The starting design was a 92-residue minibinder, modelled against a TonB family protein from Saprospiraceae.

Target sequence: MKQIFALFFLISSLGLSQVHAQEGEEPRFPGCEDALDYDCADMKMLQFLFSNLKHPQAAKDANVQGTVVASFTVKADGSISAPSVKEGLGHGCDEEVIRLINLMPKWIPGTDPEGNPIDMEWEIDVKFKN

Starting binder: GKEIFIFRFKDENGETAESTEIVVEPLNDEFVDIEYIIKPLGEKNNYFIVKIRPKGKPRPKSDKDEEAARKEMKEYAEKLGYDLEYEKRIEN

Backbone model:
């Protein structure tokens, strides 16, 4: 009955602003038991990249090096959408980056400060090295 | 300085078969730049350097203590079957 008042009272009596309401959560690559563990998410991303990136044969044959820049949206439902190459390299590299984005599983979506899932724009740079 | 997390895979004989890296470079007290260095299996000279981040901003720095973050990363790597090597490089 009085628990709402107790929670309000505790927040006000502490006088702390430890948590800024302006901070939402970032989207995170899936697969971790704790969905708020960004370090684990980065490792799952590493596994995904290692398992799926391929160097196009045309780029190897042409000894092409450089960076493909692409963008995509992590949707509020976690789906990955709208991959788009912003800076291309050719020789199959642009298609490889789009293929990689399209292979992604659903992510854990980002949120606004109130905890509501939102769409968020992300970028990926893939530098192809020989 | 720059933090380098080197992930090594063990083959069936316990030998390291390959390595990939997460490189965390501090930009300031609040933000980092993160690179994934991917050396595909069977490639002699070909590799990738990948950055993936929110559009228009760098990645936020973890609020964990540095030593605690290292220990936790090692535990996660071992759980996933990787052997983790850590190096902190002072640039200069």
């Amino acid at each position: 009955m009085k628990q709402i008042f107790a929670l309000f009272f505790l927040i006000s009596s502490l006088g702390l602003s430890q948590v800024h309401a302006q901070e939402g959560e970032e989207p995170r690559f899936p697969g971790c038991e704790d969905a708020l563990d960004y370090d684990c998410a980065d490792m799952k991303m590493l596994q995904f990249l290692f398992s799926n990136l391929k160097h196009p044969q045309a780029a190897k044959d042409a000894n092409v090096q450089g960076t493909v820049v692409a963008s995509f949206t992590v949707k509020a439902d976690g789906s990955i959408s709208a991959p788009s190459v912003k800076e291309g390299l050719g020789h199959g590299c642009d298609e490889e980056v789009i293929r990689l984005i399209n292979l992604m599983p659903k992510w854990i979506p980002g949120t606004d400060p109130e905890g509501n899932p939102i769409d968020m724009e992300w970028e990926i740079d893939v530098k192809f090295k020989n | 300085g720059k933090e380098i997390f080197i992930f090594r895979f063990k083959d069936e004989n316990g030998e390291t078969a390959e390595s990939t890296e997460i490189v965390v470079e501090p930009l300031n007290d609040e933000f980092v730049d993160i690179e994934y260095i991917i050396k595909p299996l069977g490639e002699k000279n070909n590799y990738f350097i990948v950055k993936i981040r929110p559009k228009g901003k760098p990645r936020p720095k973890s609020d964990k203590d540095e030593e605690a973050a290292r220990k936790e990363m090692k535990e996660y790597a071992e759980k996933l079957g990787y052997d983790l090597e850590y190096e902190k490089r002072i640039e200069n």

The binder's fourth strand, Y47 to P54, ran alongside target residues E121 to K129, joined to them by backbone hydrogen bonds. From it, F48, V50 and I52 reached into a largely hydrophobic surface. The other binder strands covered a target helix around L46 and F50, while the binder's first helix and the preceding loop faced acidic target residues D37, D39 and D42.

Every structure and effect here came from a computed prediction of the interface, not from measurement. Each round mutated the best design so far, which we'll call the template.

## Round 1: N45Y+Y47K

We begin with N45Y+Y47K, which was computed to be highly unfavorable. Binder Y47 had lain against target K129 and paired with its backbone, while N45 only grazed the target. A lysine beside K129 might be repelled, but the variant could not be placed reliably, so that remained a guess.

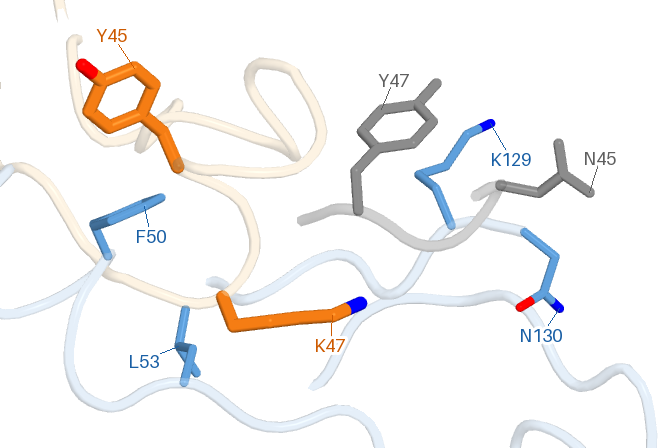
N45Y+Y47K overlaid on the template's pose near target K129 and N130, with old side chains in gray, new ones in orange and target residues in blue. Each close-up shows one of several predicted models, with close polar atoms joined by dashes; the description keeps to bonds found in a majority of the models.

## Round 2: F48D

With F48D, predicted binding was much stronger, and this became the template. The phenylalanine had touched target L53, K54, H55 and F128. Aspartate gave up K54 but added a hydrogen bond to H55. Farther off, binder I22 and A69 reached target M43, and binder E72 no longer sat near the like-charged target D37. The gain may have reflected this wider settling as well as the new bond.

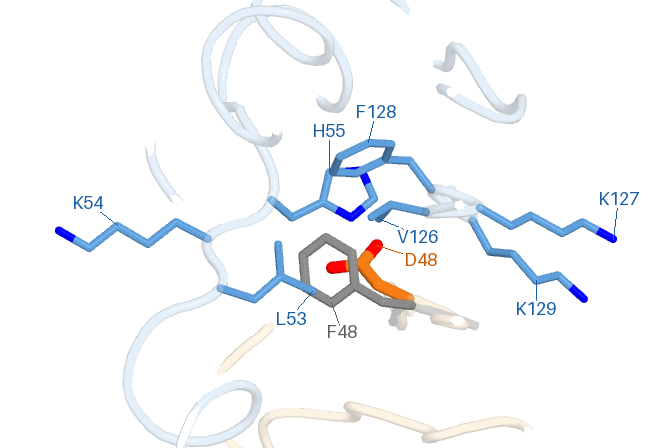
F48D among target L53, K54, H55 and F128.

## Round 3: N46E+K64Y

The predicted effect of N46E+K64Y was strongly negative. Binder position 46 traded target N130 for H55 and a salt bridge with K60, but the tyrosine at 64 scarcely reached target D39, where lysine had rested. Binder F7 and T20 also lost target L46. The new salt bridge apparently could not offset those losses.

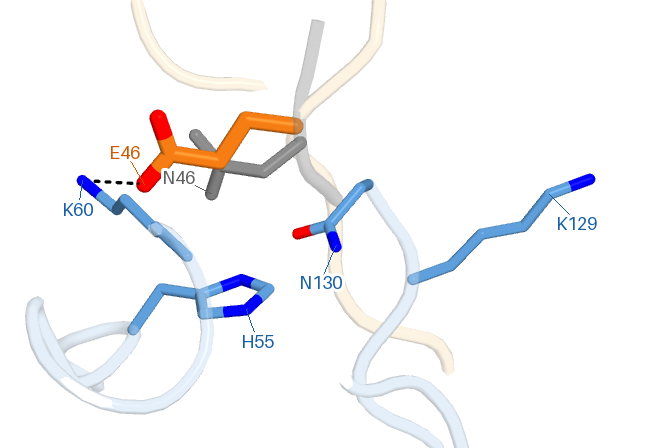
N46E beside target H55, K60 and N130.

## Round 4: D48N

Next came D48N, and predicted binding was much weaker. Asparagine is nearly the shape of aspartate, without the charge, yet it kept only target L53, losing F128 and the hydrogen bond to H55. The binder shifted as well. Perhaps a small polar residue here needed the charge to hold on to H55.

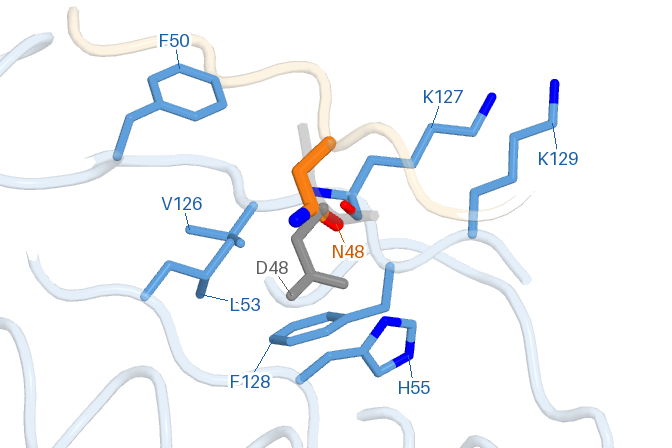
D48N with target L53, H55 and F128.

## Round 5: I49K+R59M

I49K+R59M was computed to be very unfavorable. Binder position 49 kept its backbone bond to target K127, but now set lysine against lysine. Methionine at 59 touched target Y38 and D42 without arginine's salt bridge to D42, and binder R53 lost its bridges to target E123 and D125. Poorer charge pairing from either mutation could have been responsible.

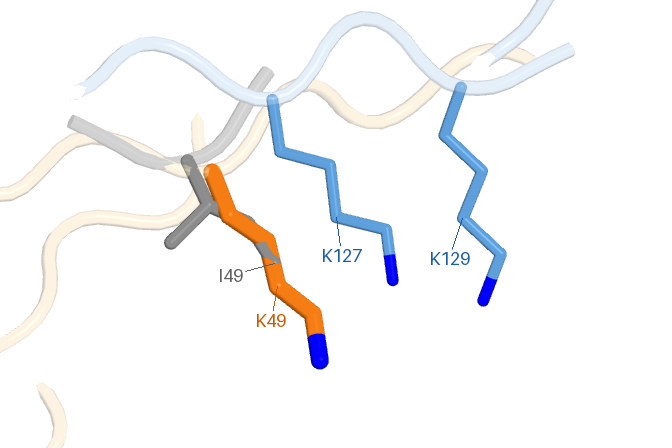
I49K next to target K127 and K129.

## Round 6: I52K+P54I

For I52K+P54I, the predicted effect was large and negative. Binder I52 had nestled among target M45, F72, W122 and I124, with binder P54 against that same tryptophan. No dependable pose emerged for the variant. Burying a charge in so greasy a pocket was a likely cost, though losing the rigid proline may also have mattered.

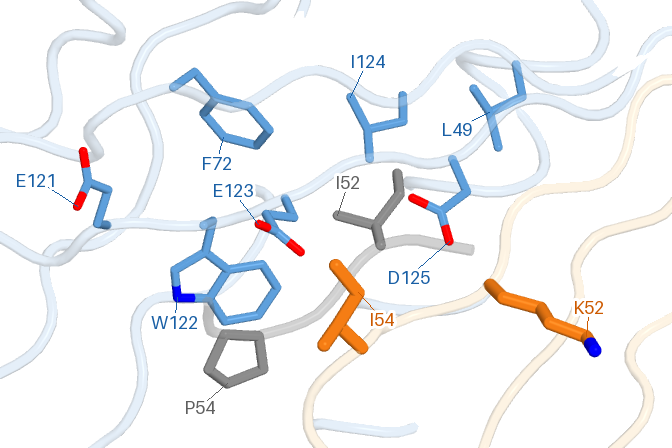
I52K+P54I overlaid on the template's pose, near target F72, W122 and I124.

## Round 7: V50D+K51R

Predicted binding was far weaker after V50D+K51R. The valine's hydrophobic contacts with target L49, I124 and V126 disappeared, although both new residues made backbone bonds to target D125. The binder moved, and its Y47 came unpaired from target K129. Aspartate is costly to strip of water, which made it the likelier culprit, but it was not tested alone.

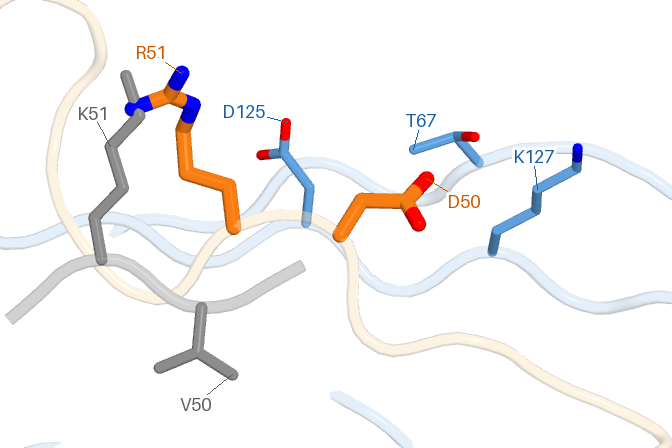
V50D+K51R near target T67, D125 and K127, with the template overlaid on the new pose.

## Round 8: A68V+E72N

In the binder's helix, A68V+E72N was computed to be strongly unfavorable. Valine reached target D39, C40 and M43, where alanine had made no lasting contact. Asparagine, however, lost the glutamate's salt bridge to target K44 and hydrogen bond to Q47, and binder F7 came away from target M43 and L46. Those losses seemingly outweighed the added contact.

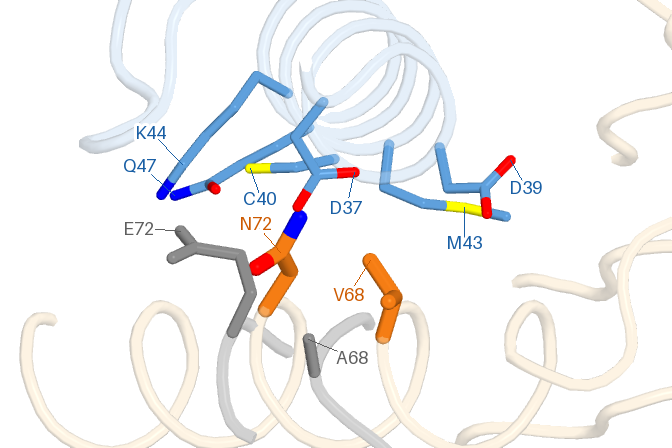
A68V+E72N facing target D39, C40, M43, K44 and Q47.

## Round 9: D65L+A68R

D65L+A68R had a positive predicted effect, and both mutations entered the template. Leucine leaned against target D39, replacing a hydrogen bond involving the backbone. Arginine formed a salt bridge with target D37 and lay along D39 and C40, while binder R59 gained a bridge to target D39. Removing an acid and adding a base plausibly suited this acidic patch, though their shares could not be separated.

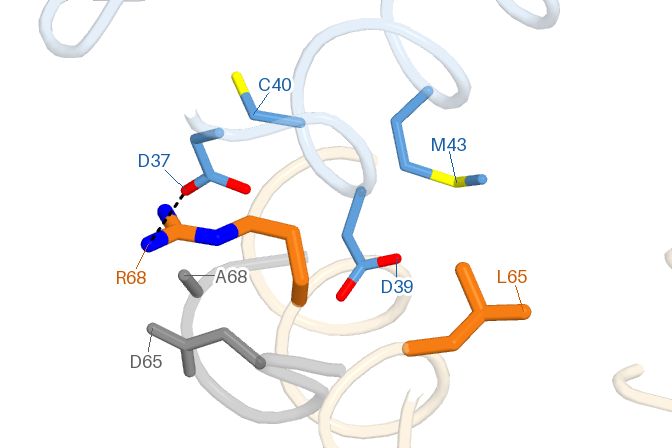
D65L+A68R opposite target D37, D39, C40 and M43.

## Round 10: E18A+D48F

E18A+D48F was computed to be favorable and was carried forward. Alanine at 18 still touched target F50, now without placing a charge beside that ring. The restored phenylalanine gave up the hydrogen bond to target H55 and regained K54. Yet aspartate had been much preferred in round 2. Either E18A paid for the reversal or the altered helix had changed the preference at 48; the contacts did not settle it.

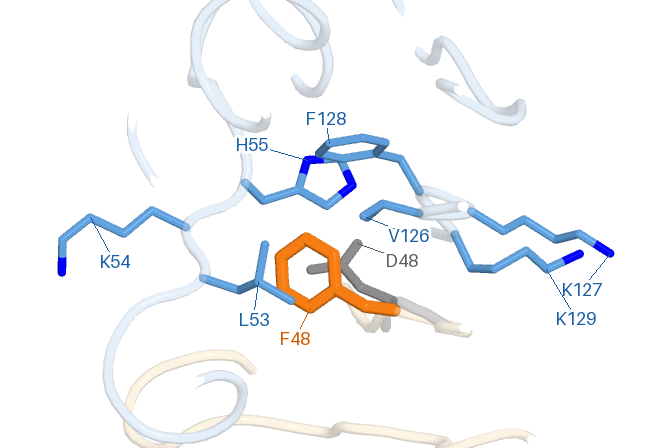
D48F among target L53, K54, H55 and F128.

## Round 11: K55H+R68W

K55H+R68W left predicted binding about the same, so the template stayed. Histidine kept the backbone bond to target E121, exchanging a salt bridge there for a hydrogen bond to target E123. Tryptophan covered target D37, D39 and C40 without arginine's bridge. Either those charge pairs mattered little or the new contacts compensated.

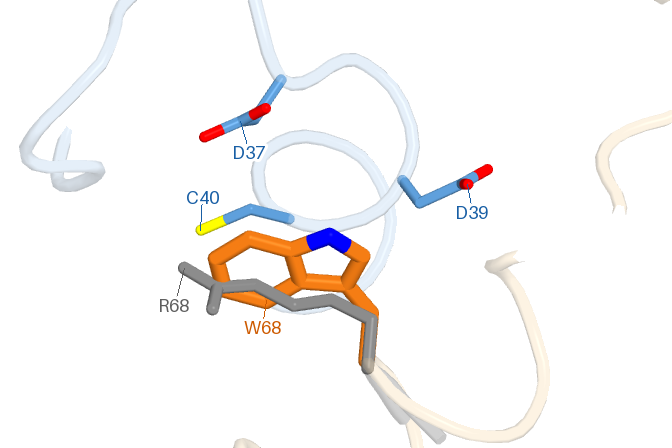
R68W beside target D37, D39 and C40.

## Round 12: I49E

On its own, I49E was computed to be neutral. Like isoleucine, glutamate paired with the backbone of target K127 and lay against K127 and K129. Opposite charges might have been expected to help, but no salt bridge appeared.

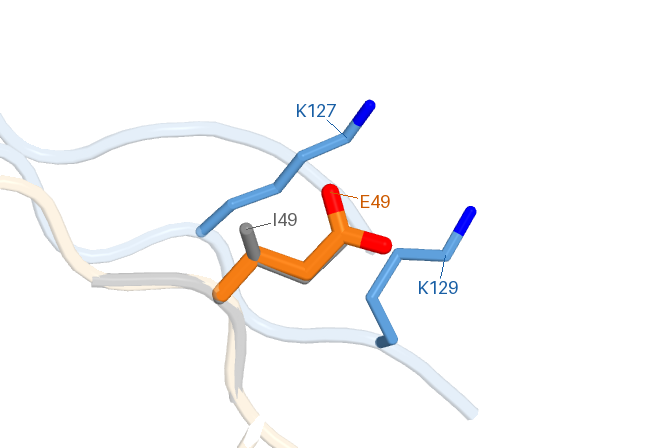
I49E alongside target K127 and K129.

## Round 13: R68A+Y76F

The predicted effect of R68A+Y76F was negligible. Alanine kept only target D39, losing C40 and the bridge to D37, while phenylalanine met target Q47 and F50 just as tyrosine had. This suggested that the template depended on neither the arginine nor the tyrosine's hydroxyl.

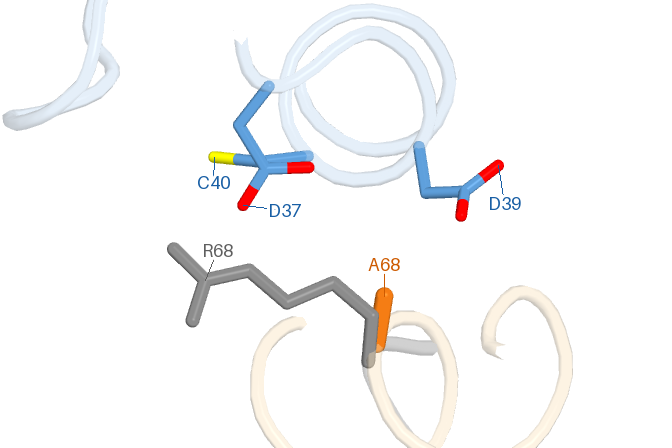
R68A near target D37, D39 and C40.

## Round 14: F48Y

With F48Y, predicted binding was essentially unchanged. Tyrosine preserved the ring's contacts with target L53, K54, H55 and F128, adding V126 and a hydrogen bond to the backbone of H55. That bond may only have repaid the cost of taking the hydroxyl out of water.

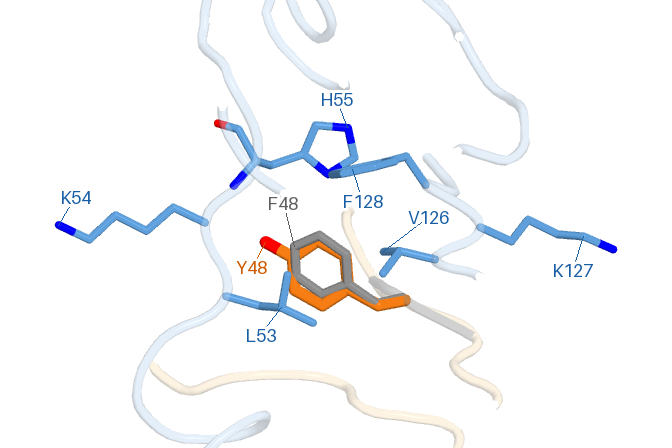
F48Y surrounded by target L53, K54, H55, V126 and F128.

## Round 15: F48L+I49E

F48L+I49E had no appreciable predicted effect. Leucine retained target L53 and F128 and gained V126, but let go of K54 and H55. This time the glutamate did form a salt bridge with target K127. A ring at binder position 48 thus seemed dispensable, at least alongside I49E.

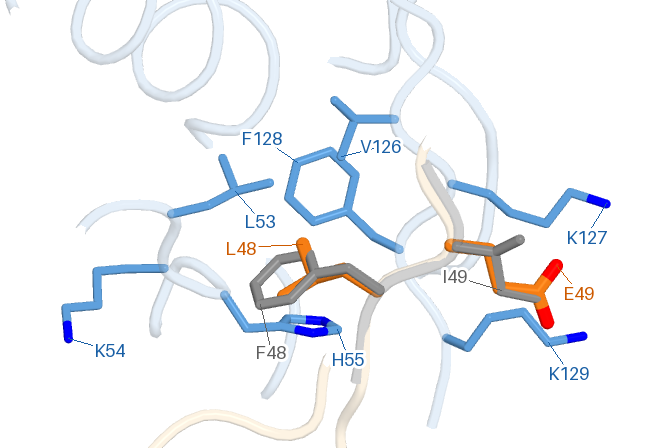
F48L+I49E with target L53, V126, K127 and F128.

## Round 16: E43V+R68K

E43V+R68K was computed to make little difference. Valine abandoned the glutamate's salt bridge to target K60 and found no stable partner, while lysine preserved the bridge to target D37. The lost pair probably contributed little, as is common for charges on loops.

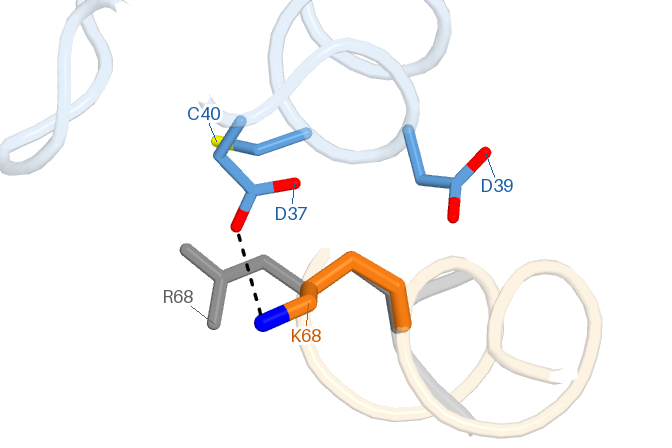
R68K facing target D37, D39 and C40.

## Round 17: Y47E+L65V

After Y47E+L65V, predicted binding held about level. Glutamate kept the backbone pairing with target K129 and added a salt bridge to it, while the shorter valine only brushed target D39. Binder N46 lost target K60 and N130, so small gains and losses may have cancelled.

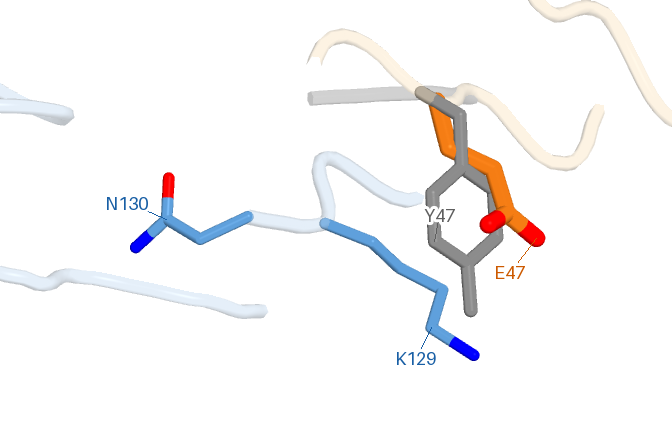
Y47E beside target K129 and N130.

## The resulting design

The best design was the template from round 10, with predicted binding much stronger than at the start. It carried E18A+D65L+A68R, position 48 having returned to phenylalanine.

Final binder: GKEIFIFRFKDENGETAASTEIVVEPLNDEFVDIEYIIKPLGEKNNYFIVKIRPKGKPRPKSDKLEERARKEMKEYAEKLGYDLEYEKRIEN

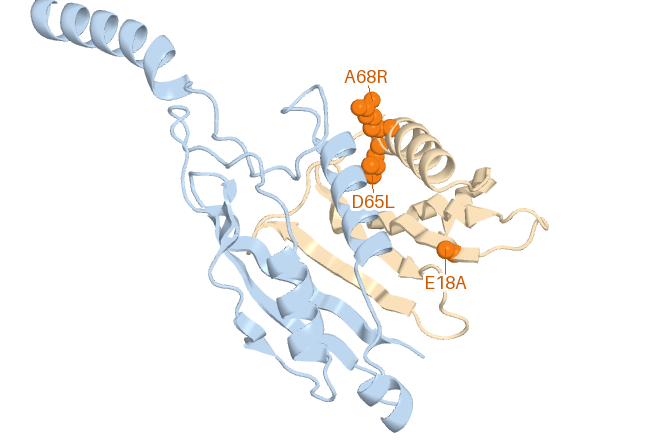
The whole final complex, with the target in pale blue, the binder in pale orange and the side chains of E18A+D65L+A68R as orange spheres.

So what did this target want? The predictions favored a binder strand paired with target E121 to K129, with hydrophobic side chains at binder positions 50 and 52. Variants that put a charge at either fared far worse, though each carried a second mutation. Position 48 depended on context: aspartate beat phenylalanine and asparagine early on, whereas phenylalanine, tyrosine and leucine (with I49E) served about equally later. At 47 and 49, facing target lysines, glutamate was tolerated, while the pairs that introduced lysine were strongly disfavored.

Along the target helix, the favored designs kept hydrophobic cover over M43, L46 and F50, with binder R59 paired to target D42 and binder E72 to target K44. The best also had nonpolar residues in place of acids at binder positions 18 and 65, and in that setting position 68 accepted side chains from alanine to tryptophan. Above all, the predictions argued against trading that cover or those two charge pairs for new contacts, since an extra salt bridge or hydrogen bond often brought no computed gain.